# Side-chain swaps in a minibinder against HmoB

The surface of HmoB covered by this binder spans helices, strands and loops, with aromatic and aliphatic side chains lying among polar and charged ones. HmoB is a heme-degrading monooxygenase from Bacillaceae, and the binder was a helical miniprotein of 93 residues. All structures and binding effects described here came from computer prediction, not from experiments.

Target sequence: MREASIVEIIEPLAVKGLIMQGETNKHQYIEEKIAHPAAKHYVIFSETGEFSETGYVVINNIPVTEEGRGDFEERFQNRAQLVETEPGFQAIRILRPLNDDTYAVMTVWDDEESFQNWQKSKSYENAHKKRGTQQALTPTIFPRKSFVTTFSATLSE

Starting binder: EEEEERELEEEERAAERFLSFMLSYYEENSGSGGGSREEFLELLEEYFDGGSIFDFLFYFFPDLSFEDLIFFFNFFWSNPENIRRVFRRYLRR

The predicted pose of the binder on its target:
């Protein structure tokens, strides 16, 4: 599996990657391990698609305990891969953290409208319903709240 | 203006369809342990008021594919006021 890095930047680093502009800061997503003291490092656990020259990036940031990583990753066995067919979809990357506890589920879209159209769709209607007993809450594997970050992005050379 | 009002109505209807789907899902998966509409709404309110929506979705919707789980999480994150408004209407009934 390939490695990736995300690093907060002021100016783009001289390496191919996505320059991701957030509301107050800028990051670069690079599909290799880089030697940078502020870099967060990942294994690319699952990937589909390629980045275009510009895009809209949505990252679901999900802290998971060390003990919970196996259970969390087991849910990826149920990937339907339906998001790849949505209009304006570019890529998905599921990133396992190497130097902290927070998974990053990255999707990249042509623009914000494409992402919003996915959110308005009925793609979930075919979600499997199953008769059975639902377990009581077990001790959580999520030590802190998950959150979403969004960026406008350009692909560097 | 009129385009913004139409867009807000569409978002509210999407939130209503979404919550109706979740409630139906929860009721069908309650089994002999019994989940009720009121129980679902109380659990969801707890998560809106301070809980983690992702934790709620992960544990109470175990048969969702990963993409649907992420879709649901993004939906809650992007539509919090619309979902809460529709949810509060359910509580008043």
């Amino acid at each position: 599996m390939r490695e990736a890095s995300i690093v907060e930047i002021i100016e783009p680093l001289a390496v191919k990657g996505l320059i991701m502009q957030g509301e107050t800061n800028k990051h670069q997503y690079i599909e290799e391990k880089i030697a940078h003291p502020a870099a967060k490092h990942y294994v690319i656990f699952s990937e589909t698609g390629e980045f275009s020259e510009t895009g809209y990036v949505v990252i679901n940031n999900i802290p998971v305990t060390e003990e919970g990583r196996g259970d969390f990753e087991e849910r990826f066995q149920n990937r339907a891969q339906l998001v790849e067919t949505e209009p304006g979809f570019q890529a998905i990357r599921i990133l396992r953290p190497l130097n902290d506890d927070t998974y990053a589920v990255m999707t990249v879209w042509d623009d914000e409208e494409s992402f919003q159209n996915w959110q308005k769709s009925k793609s979930y209607e075919n979600a499997h319903k199953k008769r059975g007993t639902q377990q009581a809450l077990t001790p959580t594997i999520f030590p802190r709240k998950s959150f979403v970050t969004t960026f406008s992005a350009t692909l560097s050379e | 203006e009129e385009e913004e009002e139409r867009e807000l109505e569409e978002e509210e209807r999407a939130a209503e369809r979404f919550l109706s789907f979740m409630l139906s899902y929860y009721e069908e998966n309650s089994g002999s342990g019994g989940g009720s509409r009121e129980e679902f709404l109380e659990l969801l309110e707890e998560y809106f008021d301070g809980g983690s929506i992702f934790d709620f979705l992960f544990y109470f919707f175990p048969d969702l594919s990963f993409e649907d789980l992420i879709f649901f999480f993004n939906f809650f994150w992007s539509n919090p006021e619309n979902i809460r408004r529709v949810f509060r209407r359910y509580l008043r009934r």

Each design was built on, and compared with, the best one so far, called the current lead.

## Asn for Arg17, Leu for Phe66, Val for Ile70, Ser for Asn74

The first design put asparagine in place of Arg17, leucine in place of Phe66, valine in place of Ile70 and serine in place of Asn74. On the target, Arg17 had touched Lys122; Phe66, Arg75, Phe76, Ile94 and Val105; Ile70, Asn60 and Val105; and Asn74, Phe115.

These swaps were predicted to weaken binding greatly, leaving no reliable binding position. Every side chain shrank, probably underfilling a largely hydrophobic patch.

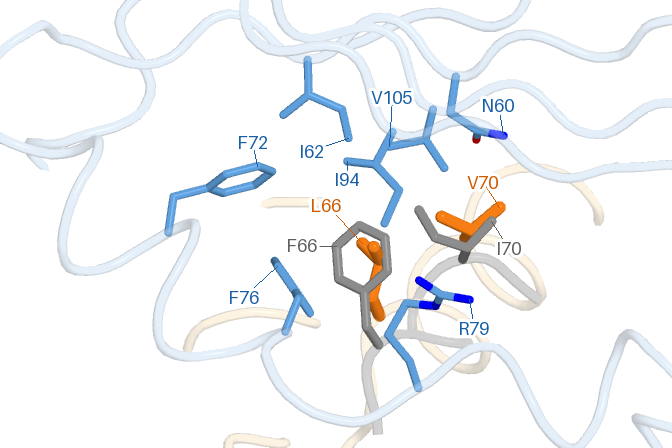
Leucine in place of Phe66 and valine in place of Ile70 near target Phe76, Ile94 and Val105, with old side chains gray, new ones orange and target residues blue. Dashes in these pictures mark polar contacts in a single prediction; the text goes by what most predictions agree on, which may be fewer bonds.

## Lys for Phe54 and Glu67, Leu for Phe72

Lysine went in place of both Phe54 and Glu67, and leucine in place of Phe72. Phe54 had nestled against target Ile62, Phe72, Phe142 and Ser146. Glu67 had formed a salt bridge with target Arg79, while the binder's Phe72 leaned on target Tyr124.

Predicted binding weakened sharply, and the complex was too uncertain to read. Positive charges in a greasy site and beside an arginine were both plausible causes.

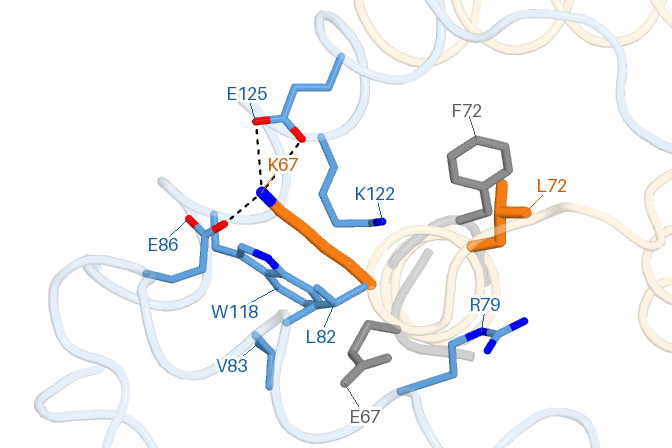
Lysine in place of Glu67 and leucine in place of Phe72, with target Arg79, Val83 and Trp118.

## Val for Phe18, Gln for Phe21, Tyr for Phe54, Met for Phe72

This design had valine in place of Phe18, glutamine in place of Phe21, tyrosine in place of Phe54 and methionine in place of Phe72. Phe54 had occupied the site by target Ile62, and the other rings had all touched target Tyr124.

The model predicted far weaker binding and settled on no clear arrangement. Stripping so much packing from that tyrosine may have been responsible.

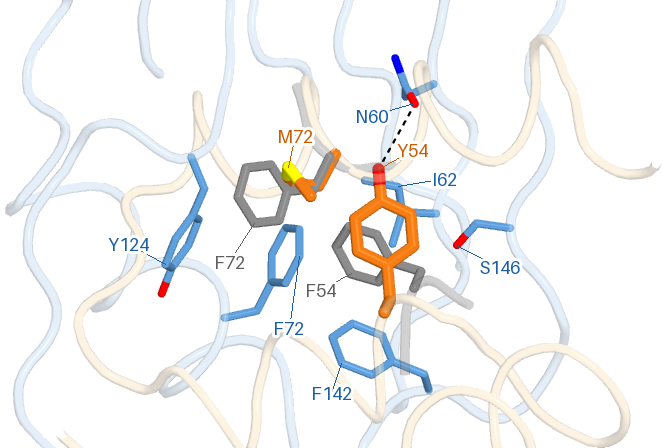
Tyrosine in place of Phe54 and methionine in place of Phe72, with target Ile62, Tyr124 and Phe142.

## Thr for Phe18, Gln for Tyr25, Trp for Leu57

Next came threonine in place of Phe18, glutamine in place of Tyr25 and tryptophan in place of Leu57. Phe18 had rested on target Tyr124, Tyr25 had grazed target His128 and Lys129, and Leu57 had just reached target Arg75.

The combination was predicted to weaken binding severely, with no dependable placement. Threonine may have been too short to reach the tyrosine, or tryptophan too bulky for its position.

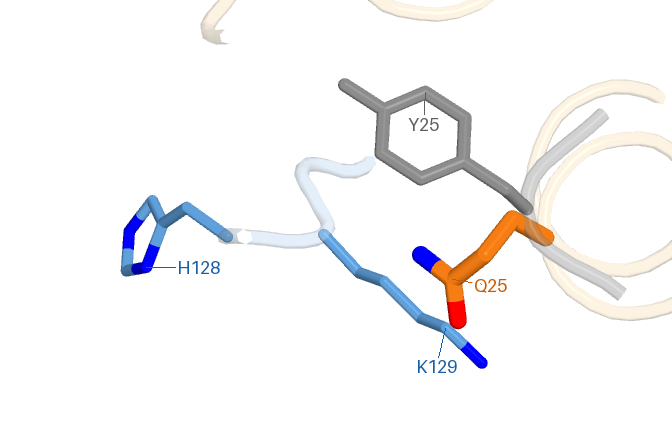
Glutamine in place of Tyr25, overlaid on the starting design's pose, beside target His128 and Lys129.

## Ile for Phe58, Leu69 and Phe73

Isoleucine went in place of Phe58, Leu69 and Phe73. Phe58 had lain against target Phe72, Arg75, Ile141 and Phe142, and Phe73 against target Asn60, Ser146, Phe147 and Val148. Leu69 had only brushed target Arg75.

A large drop in binding was predicted, and the binder's location became uncertain. Isoleucine kept the hydrophobicity but perhaps could not stand in for broad, flat rings.

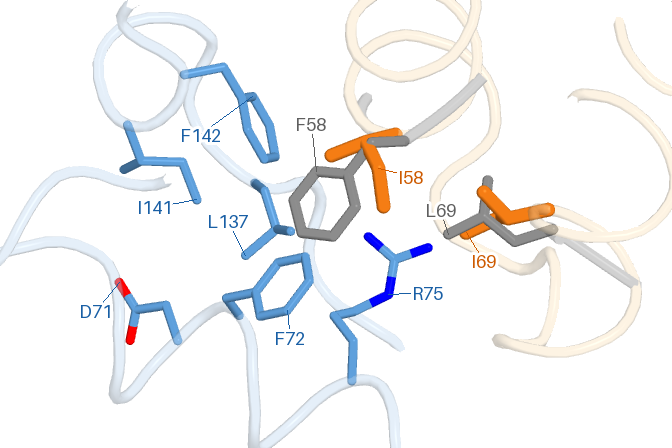
Isoleucine in place of Phe58 and Leu69, near target Phe72, Arg75 and Phe142.

## Val for Phe54, Asp for Phe58

Valine in place of Phe54 and aspartate in place of Phe58 removed neighboring rings that had both touched target Phe72 and Phe142.

The pair was predicted to weaken binding drastically, again without a trustworthy complex. A small side chain and a charged one probably suited this aromatic patch poorly. The starting design remained the current lead.

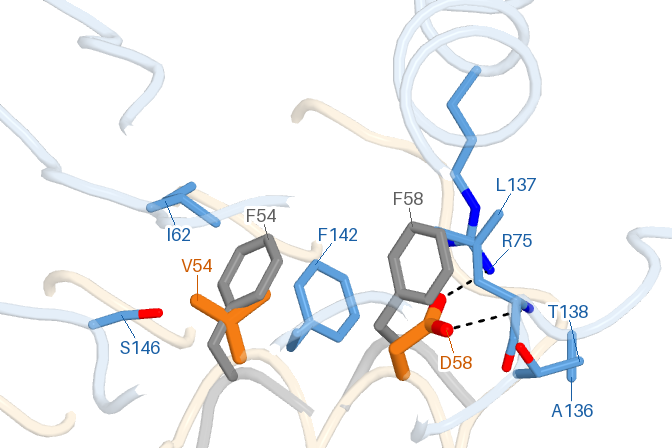
Aspartate in place of Phe58 and valine in place of Phe54, with target Ile62, Arg75 and Phe142.

## Glu for Asp55 and Asp68, Arg for Tyr59, His for Trp77

Glutamate went in place of Asp55 and Asp68, arginine in place of Tyr59 and histidine in place of Trp77. On the target, Asp55 had hydrogen-bonded to Thr140, Asp68 had skimmed Tyr124, Tyr59 had covered Thr140 and Phe142, and Trp77 had covered Phe147 and Val148.

Predicted binding was essentially unchanged, so the current lead stayed. Glu55 kept the hydrogen bond, Arg59 bonded to the backbone of target Thr138, Glu68 reached target Ala127 and His77 retained target Val148. These positions appeared fairly tolerant.

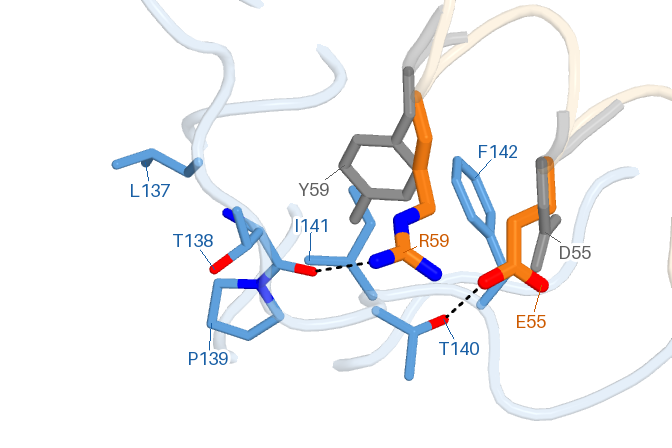
Arginine in place of Tyr59 and glutamate in place of Asp55, by target Thr138, Thr140 and Phe142.

## Trp for Phe58, His for Phe71

This design carried tryptophan in place of Phe58 and histidine in place of Phe71. Phe58 had sat by target Phe72 and Phe142, and Phe71 against target Trp118, Gln119 and Tyr124.

The swaps were predicted to strengthen binding, and both entered the current lead. Trp58 kept the old contacts and extended to target Asp71. His71 preserved the packing while adding hydrogen bonds to the backbone of target Trp118 and Gln119, which a phenyl ring cannot make. Either or both could have supplied the gain.

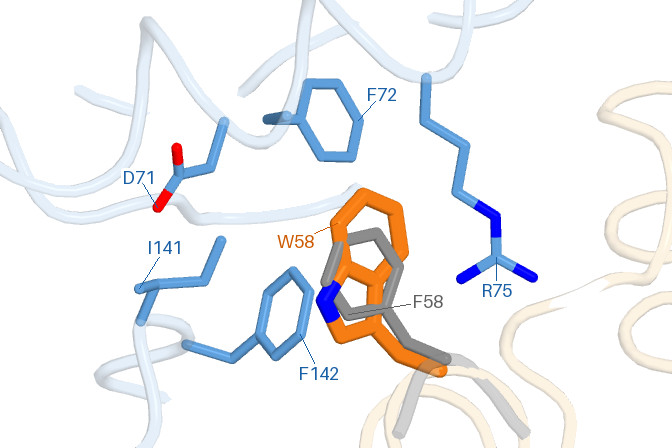
Tryptophan in place of Phe58, with target Asp71, Phe72, Arg75, Ile141 and Phe142.

## Glu for Asp55 and Asp68, Arg for Tyr59

The new lead received glutamate in place of Asp55 and Asp68, and arginine in place of Tyr59. The aspartates had contacted target Thr140 and Tyr124, respectively, and Tyr59 had bonded to the backbone of target Pro139 and Ile141.

The prediction showed little change in binding, and the swaps were dropped. Glu55 behaved as aspartate had, Glu68 shifted to target Ala127 and Arg59 made no lasting contact, suggesting that the tyrosine was dispensable.

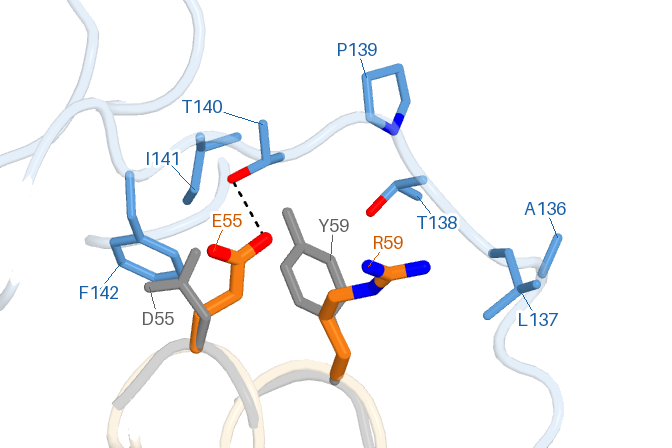
Arginine in place of Tyr59 and glutamate in place of Asp55, beside target Pro139, Thr140 and Ile141.

## Asn for Tyr59 and Phe73, Tyr for His71

Asparagine went in place of Tyr59 and Phe73, and tyrosine in place of His71. On the target, Tyr59 had touched Thr140 and Phe142, Phe73 had covered Phe147 and Val148, and His71 had bonded to Trp118 and Gln119.

This was predicted to weaken binding substantially. Asn59 hardly reached the target, and Tyr71 lost the bond to target Trp118. Asn73 hydrogen-bonded to target Asn60 and Ser146, which probably could not repay its lost hydrophobic packing.

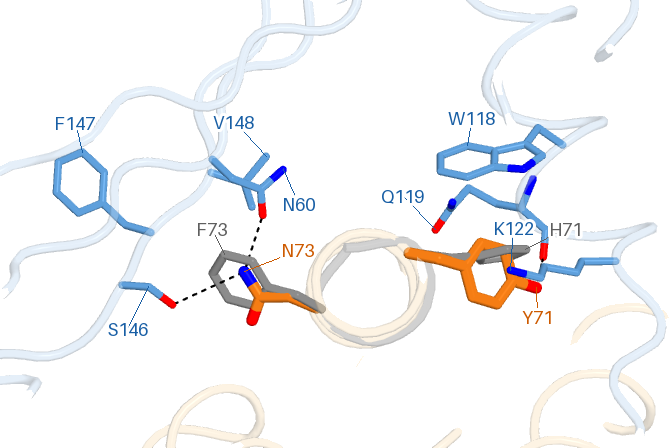
Tyrosine in place of His71 and asparagine in place of Phe73, with target Asn60, Trp118 and Phe147.

## Tyr for Phe61, Phe for Pro62, Gly for Asp63

A binder loop took tyrosine in place of Phe61, phenylalanine in place of Pro62 and glycine in place of Asp63. Phe61's backbone had bonded to target Arg75, which Pro62 grazed, and Asp63 had touched target Lys130.

Much weaker binding was predicted. Tyr61 kept the backbone bond, while Phe62 and Gly63 made only glancing contacts. Losing proline and gaining glycine may have loosened the loop.

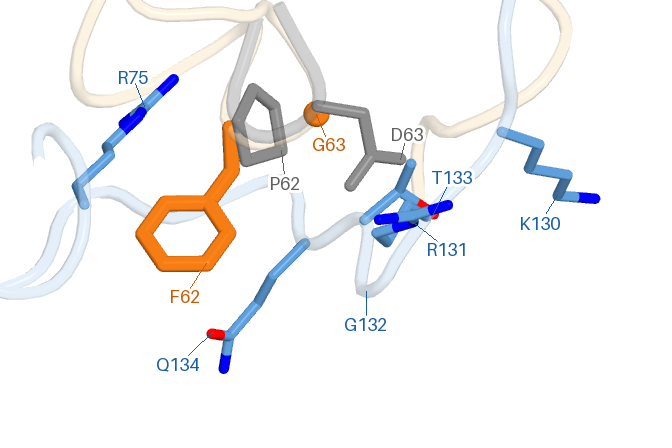
Phenylalanine in place of Pro62 and glycine in place of Asp63, near target Arg75, Lys130 and Gln134.

## Lys for Glu11, Pro for Arg17, Met for Phe60, Ala for Phe72

Here lysine stood in place of Glu11, proline in place of Arg17, methionine in place of Phe60 and alanine in place of Phe72. Glu11 had brushed target Lys120, and Arg17 had bonded to its backbone. Phe60 had lacked a stable contact, while Phe72 touched target Tyr124.

The set was predicted to weaken binding heavily. Lys11 and Ala72 fell out of contact, and Met60 merely skimmed target Gln134. Pro17 still touched target Lys122 but lost the hydrogen bond and may have distorted the first helix.

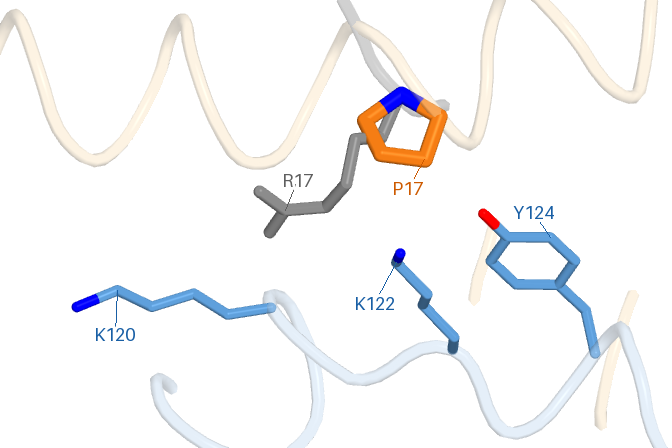
Proline in place of Arg17, with target Lys120, Lys122 and Tyr124.

## Trp for Phe18 and Phe60, Leu for His71

Tryptophan went in place of Phe18 and Phe60, and leucine in place of His71. Phe18 and His71 had both contacted target Tyr124, with His71 also bonding to the target backbone. Phe60 had no regular partner.

Binding was predicted to weaken. Trp18 stayed on the tyrosine and Trp60 found no partner. Leu71 lost both the tyrosine contact and histidine's hydrogen bonds, a likely contributor.

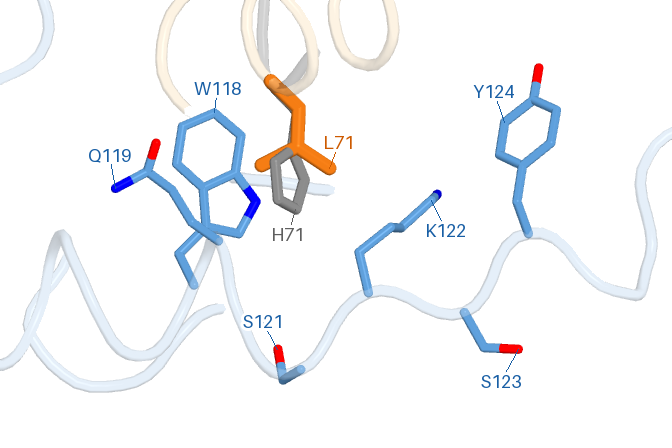
Leucine in place of His71, with target Trp118, Gln119 and Tyr124.

## Trp for Arg17, Asn for Glu67, Phe for Trp77

This design used tryptophan in place of Arg17, asparagine in place of Glu67 and phenylalanine in place of Trp77. On the target, Arg17 had bonded to Lys120, Glu67 had paired with Arg79 and bonded to the nearby backbone, and Trp77 had covered Phe147 and Val148.

The model predicted a steep weakening of binding. Phe77 preserved its contacts, while Trp17 lost the hydrogen bond and touched target Tyr124, which binder Phe21 left. Neutral Asn67 gave up the salt bridge and backbone bonds, suggesting that an acid mattered there.

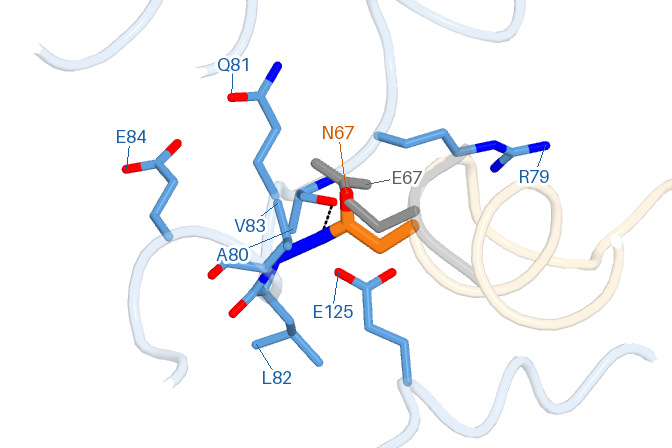
Asparagine in place of Glu67, beside target Arg79, Gln81, Leu82 and Val83.

## Val for Tyr25, Asp for Glu67, Tyr for Asn79

Valine went in place of Tyr25, aspartate in place of Glu67 and tyrosine in place of Asn79. Tyr25 had touched target Lys129, Glu67 had paired with target Arg79, and Asn79 had made no consistent contact.

Together they were predicted to strengthen binding, making this the current lead. Val25 kept its contact, and Tyr79 added packing on target Gln119. Asp67 retained the salt bridge and bonded to the backbone of target Leu82 and Val83. The shorter acid may have fitted that stretch better, though no swap was tested alone.

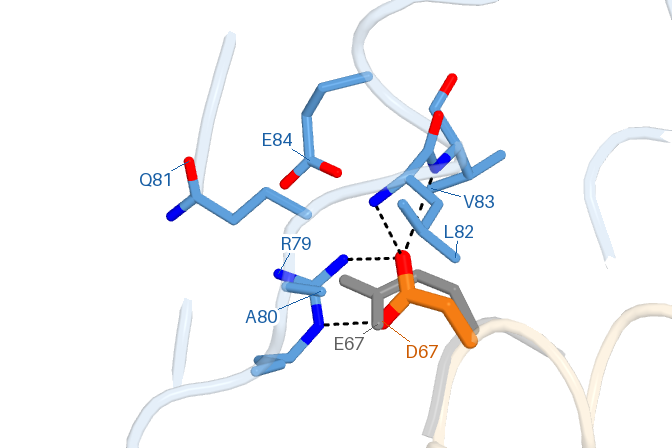
Aspartate in place of Glu67, with target Arg79, Leu82 and Val83.

## Ile for Ala14, Lys for Phe18, Arg for Asn29 and Tyr59

Isoleucine went in place of Ala14, lysine in place of Phe18, and arginine in place of Asn29 and Tyr59. On the target, Ala14 had touched Lys120; Phe18, Tyr124; Asn29, Lys129 through Arg131; and Tyr59, Pro139 through Phe142.

Predicted binding strengthened, and all four swaps were kept. Ile14 stayed on target Lys120, which gained a salt bridge with binder Glu11. Lys18 still lay against target Tyr124 and also bonded to the backbone of target Gln119 and Ser121, perhaps because its long chain offered both packing and a polar tip. Arg29 made only faint contacts and Arg59 touched just target Thr140, so their contacts did not explain the gain.

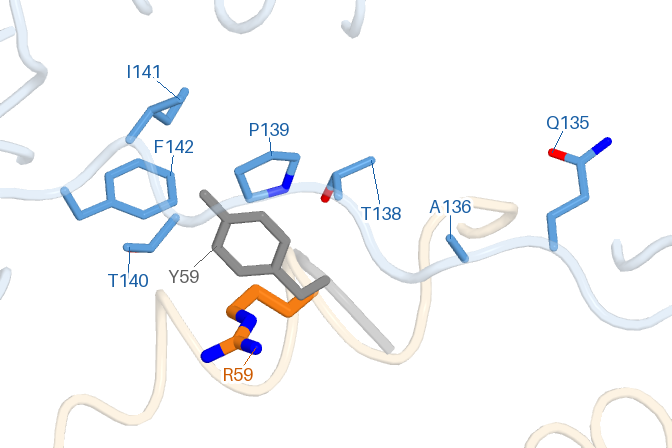
Arginine in place of Tyr59, with target Thr138, Thr140 and Phe142.

## The resulting binder

That last design was the best overall, with a confidently modelled interface and far stronger predicted binding than the start. It carried Ile14, Lys18, Val25, Arg29, Trp58, Arg59, Asp67, His71 and Tyr79.

Final binder: EEEEERELEEEERIAERKLSFMLSVYEERSGSGGGSREEFLELLEEYFDGGSIFDFLWRFFPDLSFDDLIHFFNFFWSYPENIRRVFRRYLRR

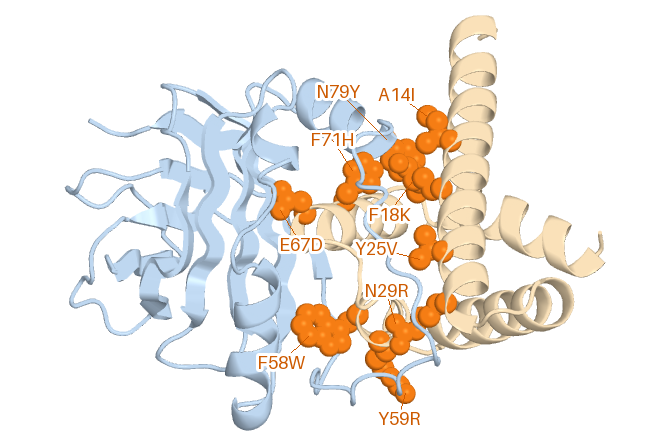
The whole final complex, with the target pale blue, the binder pale orange and side chains changed from the start as orange spheres.

## What HmoB wants from a binder

The predictions favored an aromatic core: binder Phe54 and Trp58 against target Phe72 and Phe142, Phe66 against target Phe76 and Ile94, Phe73 against target Phe147 and Val148, and Phe21 and Phe72 against target Tyr124. Around it, they favored an acid at binder position 67 for target Arg79, and side chains that both packed and hydrogen-bonded, namely His71 and Lys18 near target Trp118 through Tyr124. Binder positions 55, 59, 68 and 77 seemed more forgiving.

Designs fared poorly in the predictions when they shrank the core rings or made them polar, removed the negative charge at 67, replaced His71, put proline in the first helix or rebuilt the loop around Pro62. Since swaps always came in groups, each of these preferences remains an inference.